The target is a PadR N-terminal domain-containing protein from DPANN archaea, part of a family of transcription regulators.

Target sequence: MSVKRGVELGALQTQVLWLLGKKPSHGYELMKELNAIKKTKVTQGTLYPLLAKLEAAGFVKGERKGARNKRVYSLTPKGKAVMRESCAEFVKLFSGIISDFKCTSCGCSE

Its site is mostly helical. One stretch includes A11, Q15, W18 and K22, another runs from M83 past F94 to F101, and I37, K38 and K39 lie alongside. The binder is an 83-residue minibinder that meets this surface with helices 2, 3 and 4.

Starting binder: SPDAKRFIELYRKMEKGELSVKEKKEISELFQKFMAPLVKNDEQKSMVEFFSKSMETANDEFAKDQFEIVKATIRQLAEKMLN

Backbone model:
């Protein structure tokens, strides 16, 4: 029953870590990337507190860079491990959902 | 069904690394279509959309293990359809 690693991130937290795992990003760039992917919009009021929490947990590192003094976020080694664990849990969840799939009971093969 | 047949065709191209940009969009849309009736809450729906949409932008920019995670979500469904 007990989860050995004990990490349970929500979808948005996992998605943020995933995108930062691809490349470091400014908060605004990250928001734009999220909104290009997601149908439900992510606002600054949602994203920036989330980034602050992830940074406080040691999963994300923010550094000010460039002439505009913008904060660039990147994934820490701890954050990368947590991101991989969270993604694996979602893939496992999807496996369970798909295993109950009956092609004849939906439009997928008919 | 035409959609299931097309999805399997695209899945095989994905495993060979031969999907075009248009085909990546197409497999993403079909995956979401098939998964939509299976998801039970907004969190599951959000992750299905995210992984499938990430396939649309999949290229050399992905880390190898992140790319495999995206492919795993699609592979699971394709393998179920083939069985």
């Amino acid at each position: 029953m007990s989860v050995k690693r004990g990490v349970e991130l929500g979808a948005l937290q996992t998605q943020v870590l995933w995108l930062l795992g691809k490349k470091p990003s400014h908060g605004y760039e990250l928001m734009k990337e999220l909104n290009a992917i997601k149908k439900t919009k992510v606002t600054q009021g949602t994203l920036y507190p989330l980034l602050a929490k992830l940074e406080a947990a040691g999963f994300v590192k923010g550094e000010r860079k460039g002439a505009r003094n913008k904060r660039v976020y990147s994934l820490t080694p701890k954050g990368k491990a947590v991101m991989r664990e969270s993604c694996a849990e979602f893939v496992k969840l999807f496996s369970g959902i798909i295993s109950d799939f009956k092609c004849t009971s939906c439009g997928c093969s008919e | 069904s035409p959609d299931a047949k097309r999805f399997i065709e695209l899945y095989r191209k994905m495993e060979k690394g031969e999907l075009s940009v248009k085909e990546k969009k197409e497999i993403s849309e079909l995956f979401q279509k098939f998964m939509a009736p299976l998801v039970k809450n907004d969190e599951q729906k959000s992750m299905v959309e995210f992984f499938s949409k990430s396939m649309e932008t999949a290229n050399d920019e992905f880390a190898k293990d992140q790319f495999e995670i995206v492919k795993a979500t699609i592979r699971q469904l394709a393998e179920k359809m083939l069985n």

All structures and binding effects here are computed, and none is measured.

## Round 1: F62W

Binder F62 sits in the loop before helix 4, against target K22. What F62W does to predicted binding, relative to the starting design, is essentially nothing. The larger ring finds only the same lysine, and the substitution is not kept.

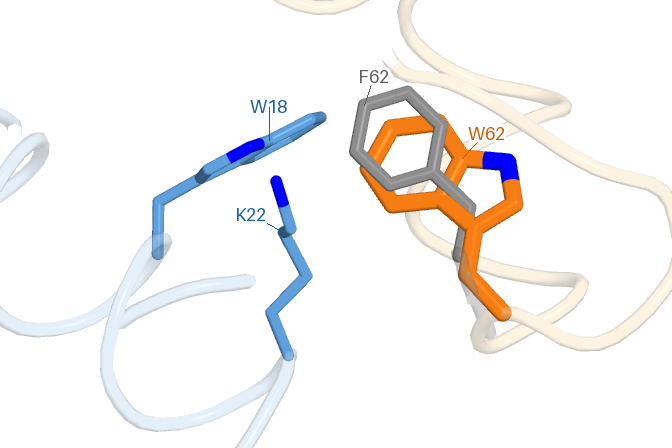
F62W near target W18 and K22, with the old side chain gray, the new one orange and target residues blue. The close-ups each come from a single predicted structure, whose polar contacts are dashed; the text follows the consensus of the predictions, so the two can differ.

## Round 2: S1L+Q66K

Binder S1 grazes target G107 and C108. Q66, in helix 4, hydrogen-bonds to the target's W18 backbone and touches W18 and M83. S1L+Q66K is expected to weaken binding sharply. The variant cannot be placed reliably on the target. Lysine may dislike a site near target K22 and R84, but the two substitutions cannot be separated.

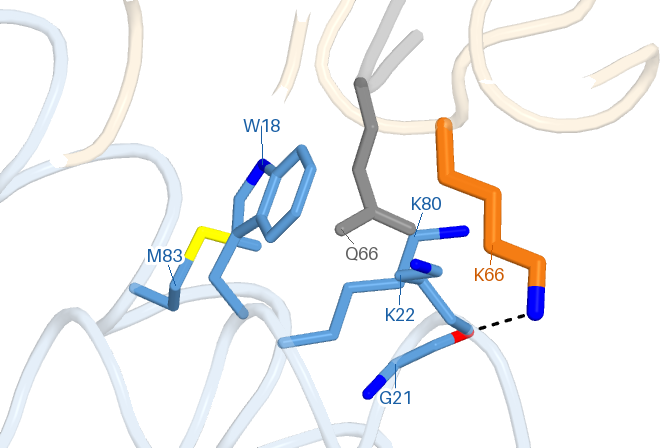
Q66K with target W18, G21, K22 and M83.

## Round 3: F50Y+Q66E

Binder F50, in helix 3, nestles among target Q15, W18, L19 and I37, while Q66 holds the W18 backbone. When introduced into this binder, F50Y+Q66E severely impairs predicted binding. No dependable complex emerges. A hydroxyl in a largely nonpolar pocket could be costly, as could losing glutamine's hydrogen-bond donor.

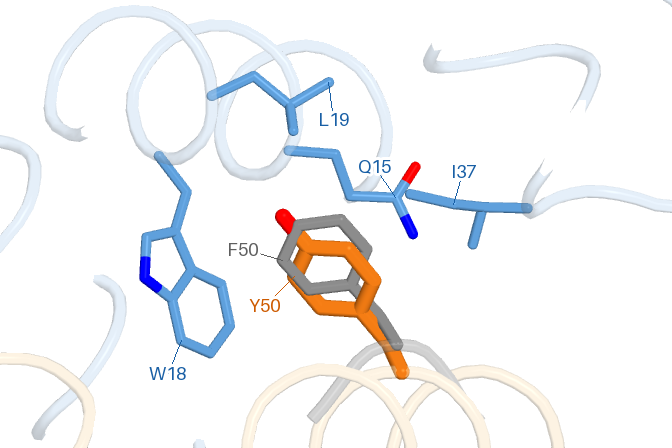
F50Y with target Q15, W18, L19 and I37.

## Round 4: L38I+Q44M

Binder L38, in helix 2, touches target I97 and F101, and Q44, in helix 3, lies against L93 and I97. Benchmarked against the starting design, L38I+Q44M ranks higher for predicted binding, and both substitutions carry forward.

I38 keeps the leucine's partners, while M44 reaches target F90, L93 and F94. Binder V39 also gains target I97, and binder E43 gains G10. Trading an amide for a flexible hydrophobe plausibly suits this greasy patch, though neither substitution is tested alone.

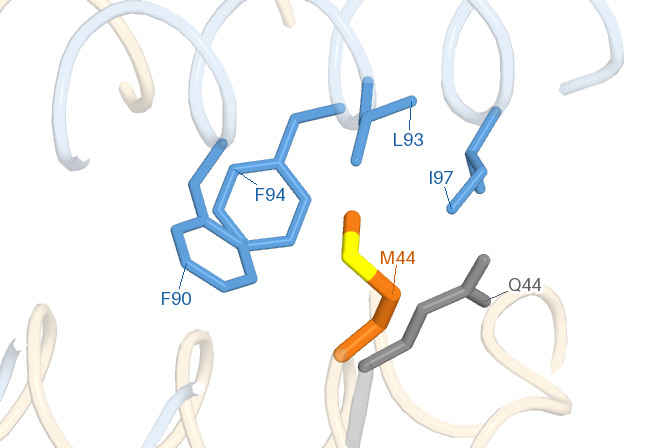
Q44M with target F90, L93, F94 and I97.

## Round 5: S1A+V48A+A63P

Binder S1 and loop residue A63 have no steady partners here, while V48, in helix 3, touches target F94. The S1A+V48A+A63P variant's modelled binding outperforms the best design so far, so all three carry forward.

A1 forms a backbone-to-backbone hydrogen bond with target C106, A48 still touches F94, and P63 meets K22. Binder Q66 adds target G21. Proline may stiffen the loop and alanine may allow a closer fit, but the credit belongs to the set.

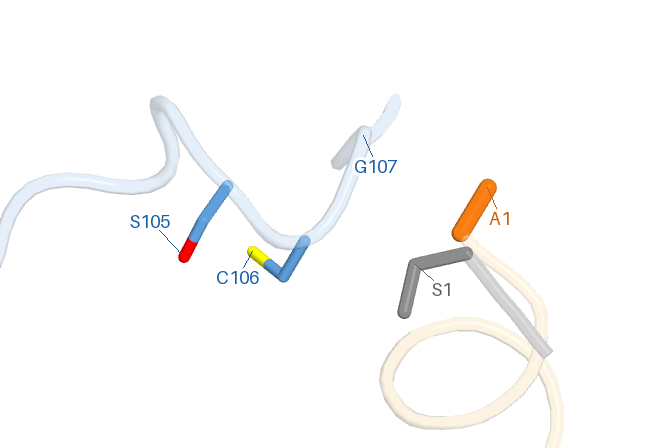
S1A with target S105, C106 and G107.

## Round 6: I38F+E49A

Binder I38 rests against target I97 and F101, and E49, in helix 3, forms a salt bridge with target K39. What I38F+E49A does to predicted binding is reduce it greatly. The pose becomes uncertain. Alanine cannot make the salt bridge, and a ring at 38 may crowd its neighbors.

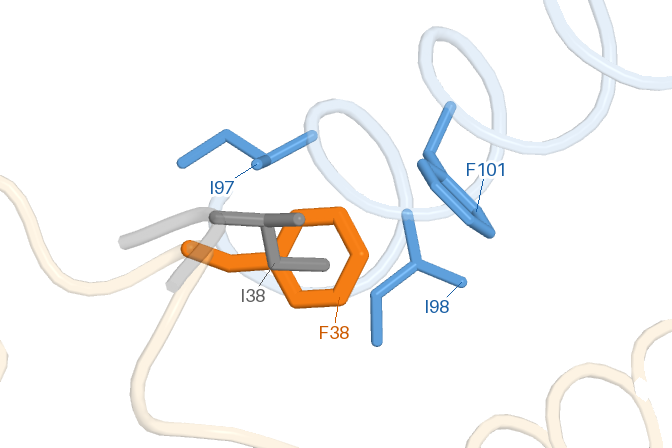
I38F with target I97, I98 and F101.

## Round 7: Q66E+K80R

Binder Q66 bonds to the target's W18 backbone. Binder K80, in helix 4, touches target I98, S99 and F101 and bonds to the S99 backbone. Q66E+K80R is expected to weaken binding.

E66 stays against W18 and M83 but loses the hydrogen bond and G21. R80 shifts its bond to the F101 backbone, and binder D65 gains contact with target R84. A charged glutamate cannot donate to a backbone carbonyl, which may explain the drop, though arginine could contribute.

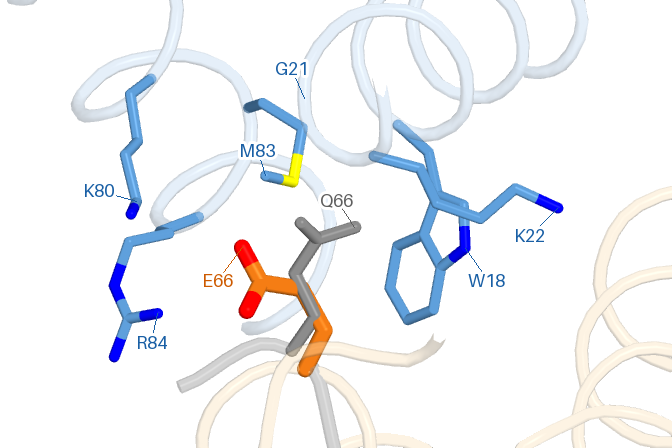
Q66E with target W18, G21, K22, M83 and R84.

## Round 8: I38W+N41W+Q76H

Binder I38 touches target I97 and F101, and loop residue N41 has no steady partner. Q76, in helix 4, bonds to the target's V91 backbone and touches S95. Introduced together, I38W+N41W+Q76H strongly impairs predicted binding. With no trustworthy pose, the cause is open: the tryptophans add considerable bulk, and histidine may not reproduce glutamine's reach.

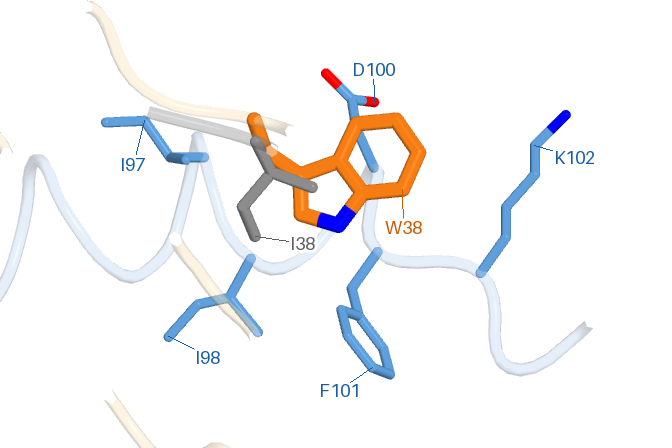
I38W, with the variant laid onto the earlier design's pose, near target I97, I98, D100, F101 and K102.

## Round 9: A1I+F50I+Q66L

Binder A1 bonds to target C106, F50 fills the pocket between W18 and I37, and Q66 bonds to the W18 backbone. Against the best design so far, A1I+F50I+Q66L ranks lower for predicted binding.

I50 and L66 keep the old neighbors, but the hydrogen bonds at 1 and 66 disappear, as does binder E49's salt bridge. New contacts from binder T57 to target K22 and binder D65 to target R84 evidently fall short. The lost polar links or a less completely filled pocket could be responsible.

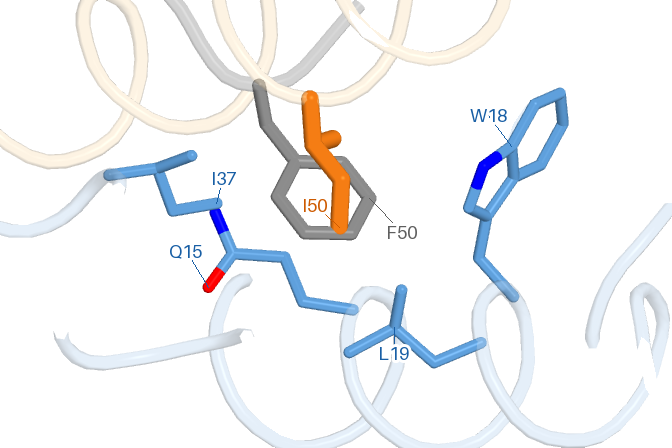
F50I with target Q15, W18, L19 and I37.

## Round 10: A1S+M44A+S46N

Binder A1 bonds to target C106, and M44 covers F90, L93, F94 and I97. S46, in helix 3, hydrogen-bonds to target Q15 and K38. The A1S+M44A+S46N variant's modelled binding badly underperforms the best design so far. Its placement is unresolved. Alanine probably leaves the hydrophobic patch uncovered, and asparagine may be too long for serine's bonds.

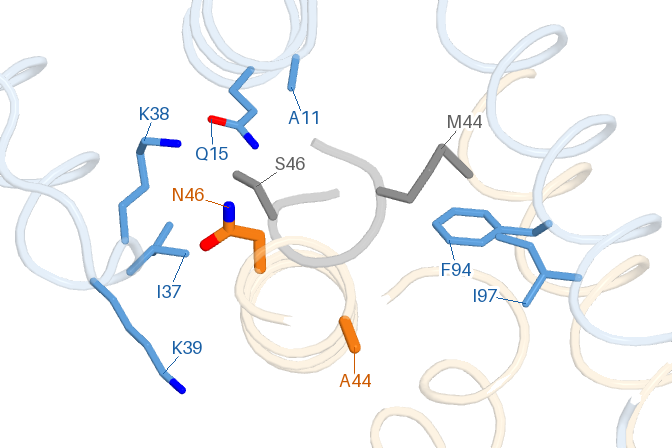
S46N and M44A, with the variant laid onto the earlier design's pose, near target Q15, K38, F94 and I97.

## Round 11: S54L+Q66I

Binder S54, in helix 3, only brushes target W18, whereas Q66 both touches it and bonds to its backbone. The predicted effect of S54L+Q66I is a large reduction in binding.

L54 now contacts W18, but I66 loses the hydrogen bond, G21 and M83. Binder F51 leaves target W18 and C87, and binder E43 loses its packing against A11, although D65 gains target R84. Extra bulk around W18 may displace helix 3.

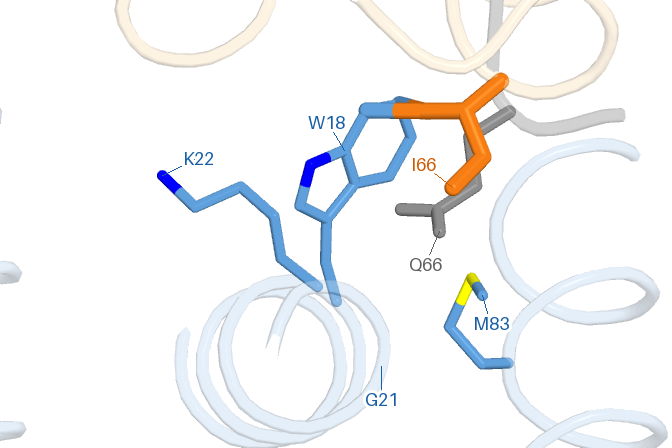
Q66I with target W18, G21, K22 and M83.

## Round 12: A1S+P63M+I69M

Binder A1 bonds to target C106, P63 touches K22, and I69, in helix 4, contacts W18 and C87. A1S+P63M+I69M is expected to weaken binding substantially.

S1 moves to target E110, M63 has no steady partner, and M69 trades W18 for A88 and V91 while keeping C87. Binder Q66 and Q76 lose their bonds to the W18 and V91 backbones, which suggests that helix 4 has shifted.

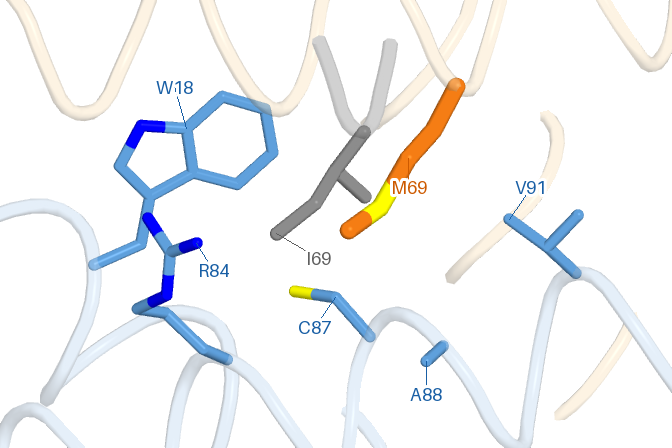
I69M with target W18, C87, A88 and V91.

## Round 13: F50N

Binder F50 is surrounded by target Q15, W18, L19 and I37. Introduced alone, F50N severely impairs predicted binding. No reliable pose remains, and this time a single substitution is responsible. A small polar amide is probably a poor filling for this pocket, consistent with the losses in variants carrying the more polar tyrosine or the smaller isoleucine.

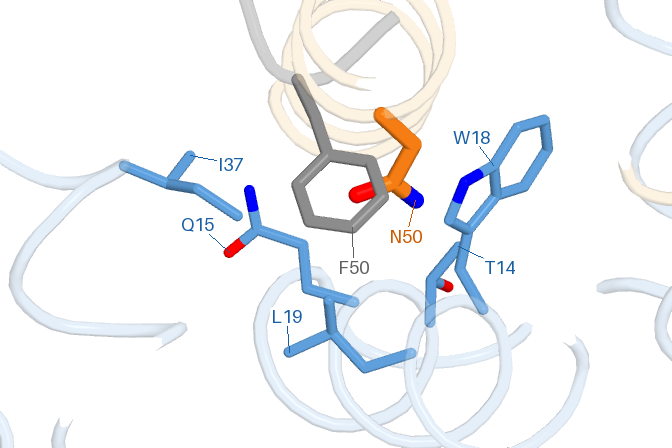
F50N with target Q15, W18, L19 and I37.

## Round 14: I38W

Binder I38 lies against target I97 and F101. Benchmarked against the best design so far, I38W ranks far lower for predicted binding.

W38 leaves I97 and contacts D100, F101 and K102. Farther away, binder E43 loses its packing against target A11, and P63 loses K22. The ring seems too large for the spot, which would also fit the earlier aromatic substitutions here.

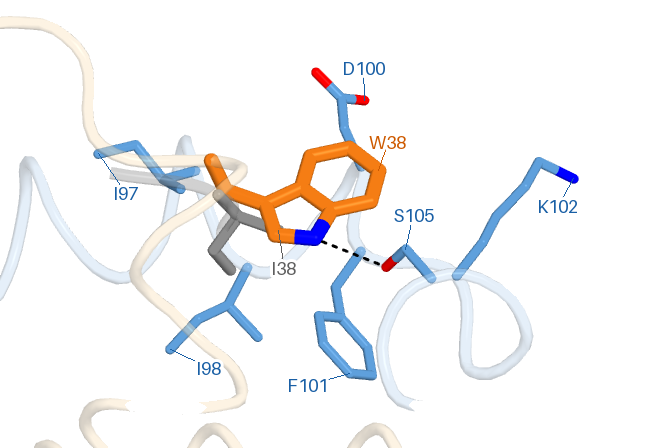
I38W with target I97, I98, D100, F101 and K102.

## Round 15: N41S+A48S+E49D

Binder N41 has no steady partner, A48 touches target F94, and E49 pairs with target K39. The N41S+A48S+E49D variant's modelled binding falls far below the best design so far. The complex is too uncertain to interpret. Serine puts a hydroxyl beside F94, aspartate shortens the reach to K39, and both favor helices less than the residues they replace.

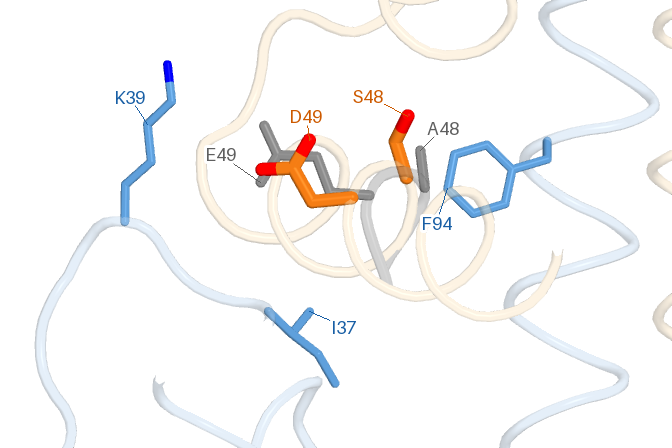
A48S and E49D with target I37, K39 and F94.

## Round 16: F62W

In the current design, binder F62 touches target W18 as well as K22. What F62W does to predicted binding here is improve it, and the substitution is kept.

W62 retains both partners, and binder Q66 gains a hydrogen bond to the target's K22 backbone. The same substitution was neutral in round 1, so context matters. Neighboring P63 may position the loop to use the larger ring, though other residues have changed too.

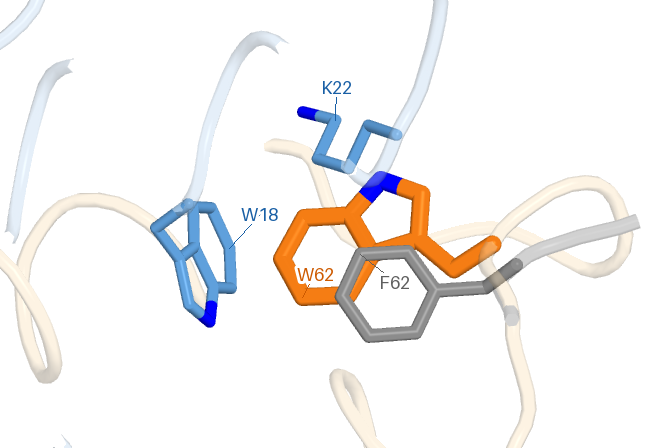
F62W with target W18 and K22.

## The best design and what the target wants

The best design overall carries S1A+L38I+Q44M+V48A+F62W+A63P. Its predicted binding is far better than the starting design's, with a confidently modelled interface.

Final binder: APDAKRFIELYRKMEKGELSVKEKKEISELFQKFMAPIVKNDEMKSMAEFFSKSMETANDEWPKDQFEIVKATIRQLAEKMLN

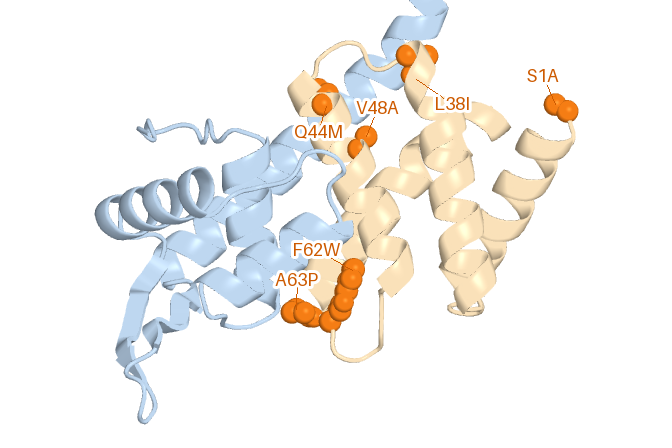
The final complex, with the target pale blue, the binder pale orange and side chains that differ from the start as orange spheres.

The predictions favor hydrophobic side chains of the right size. Binder F50 fills the pocket between target W18, L19 and I37, with F51, W62 and V70 also meeting W18 and P63 beside K22. Binder M35, I38, M44, M47 and A48 cover the target's patch from F90 to F101. The clearest evidence, from single substitutions, supports phenylalanine over asparagine at 50, isoleucine over tryptophan at 38, and tryptophan at 62 in this background.

Polar binder residues complete the interface: S46 bonds to target Q15 and K38, E49 pairs with K39, D65 pairs with R84, and Q66 and Q76 bond to the target's backbone. Every variant replacing Q66 or E49 fares worse, though always with other substitutions present. The A1 bond to target C106 is not a steady feature of the final complex.

The predictions therefore favor keeping glutamine at 66 and glutamate at 49, and avoiding aromatic bulk at 38, polar side chains at 50, and changes that sacrifice the hydrogen bonds between helix 4 and the target's backbone.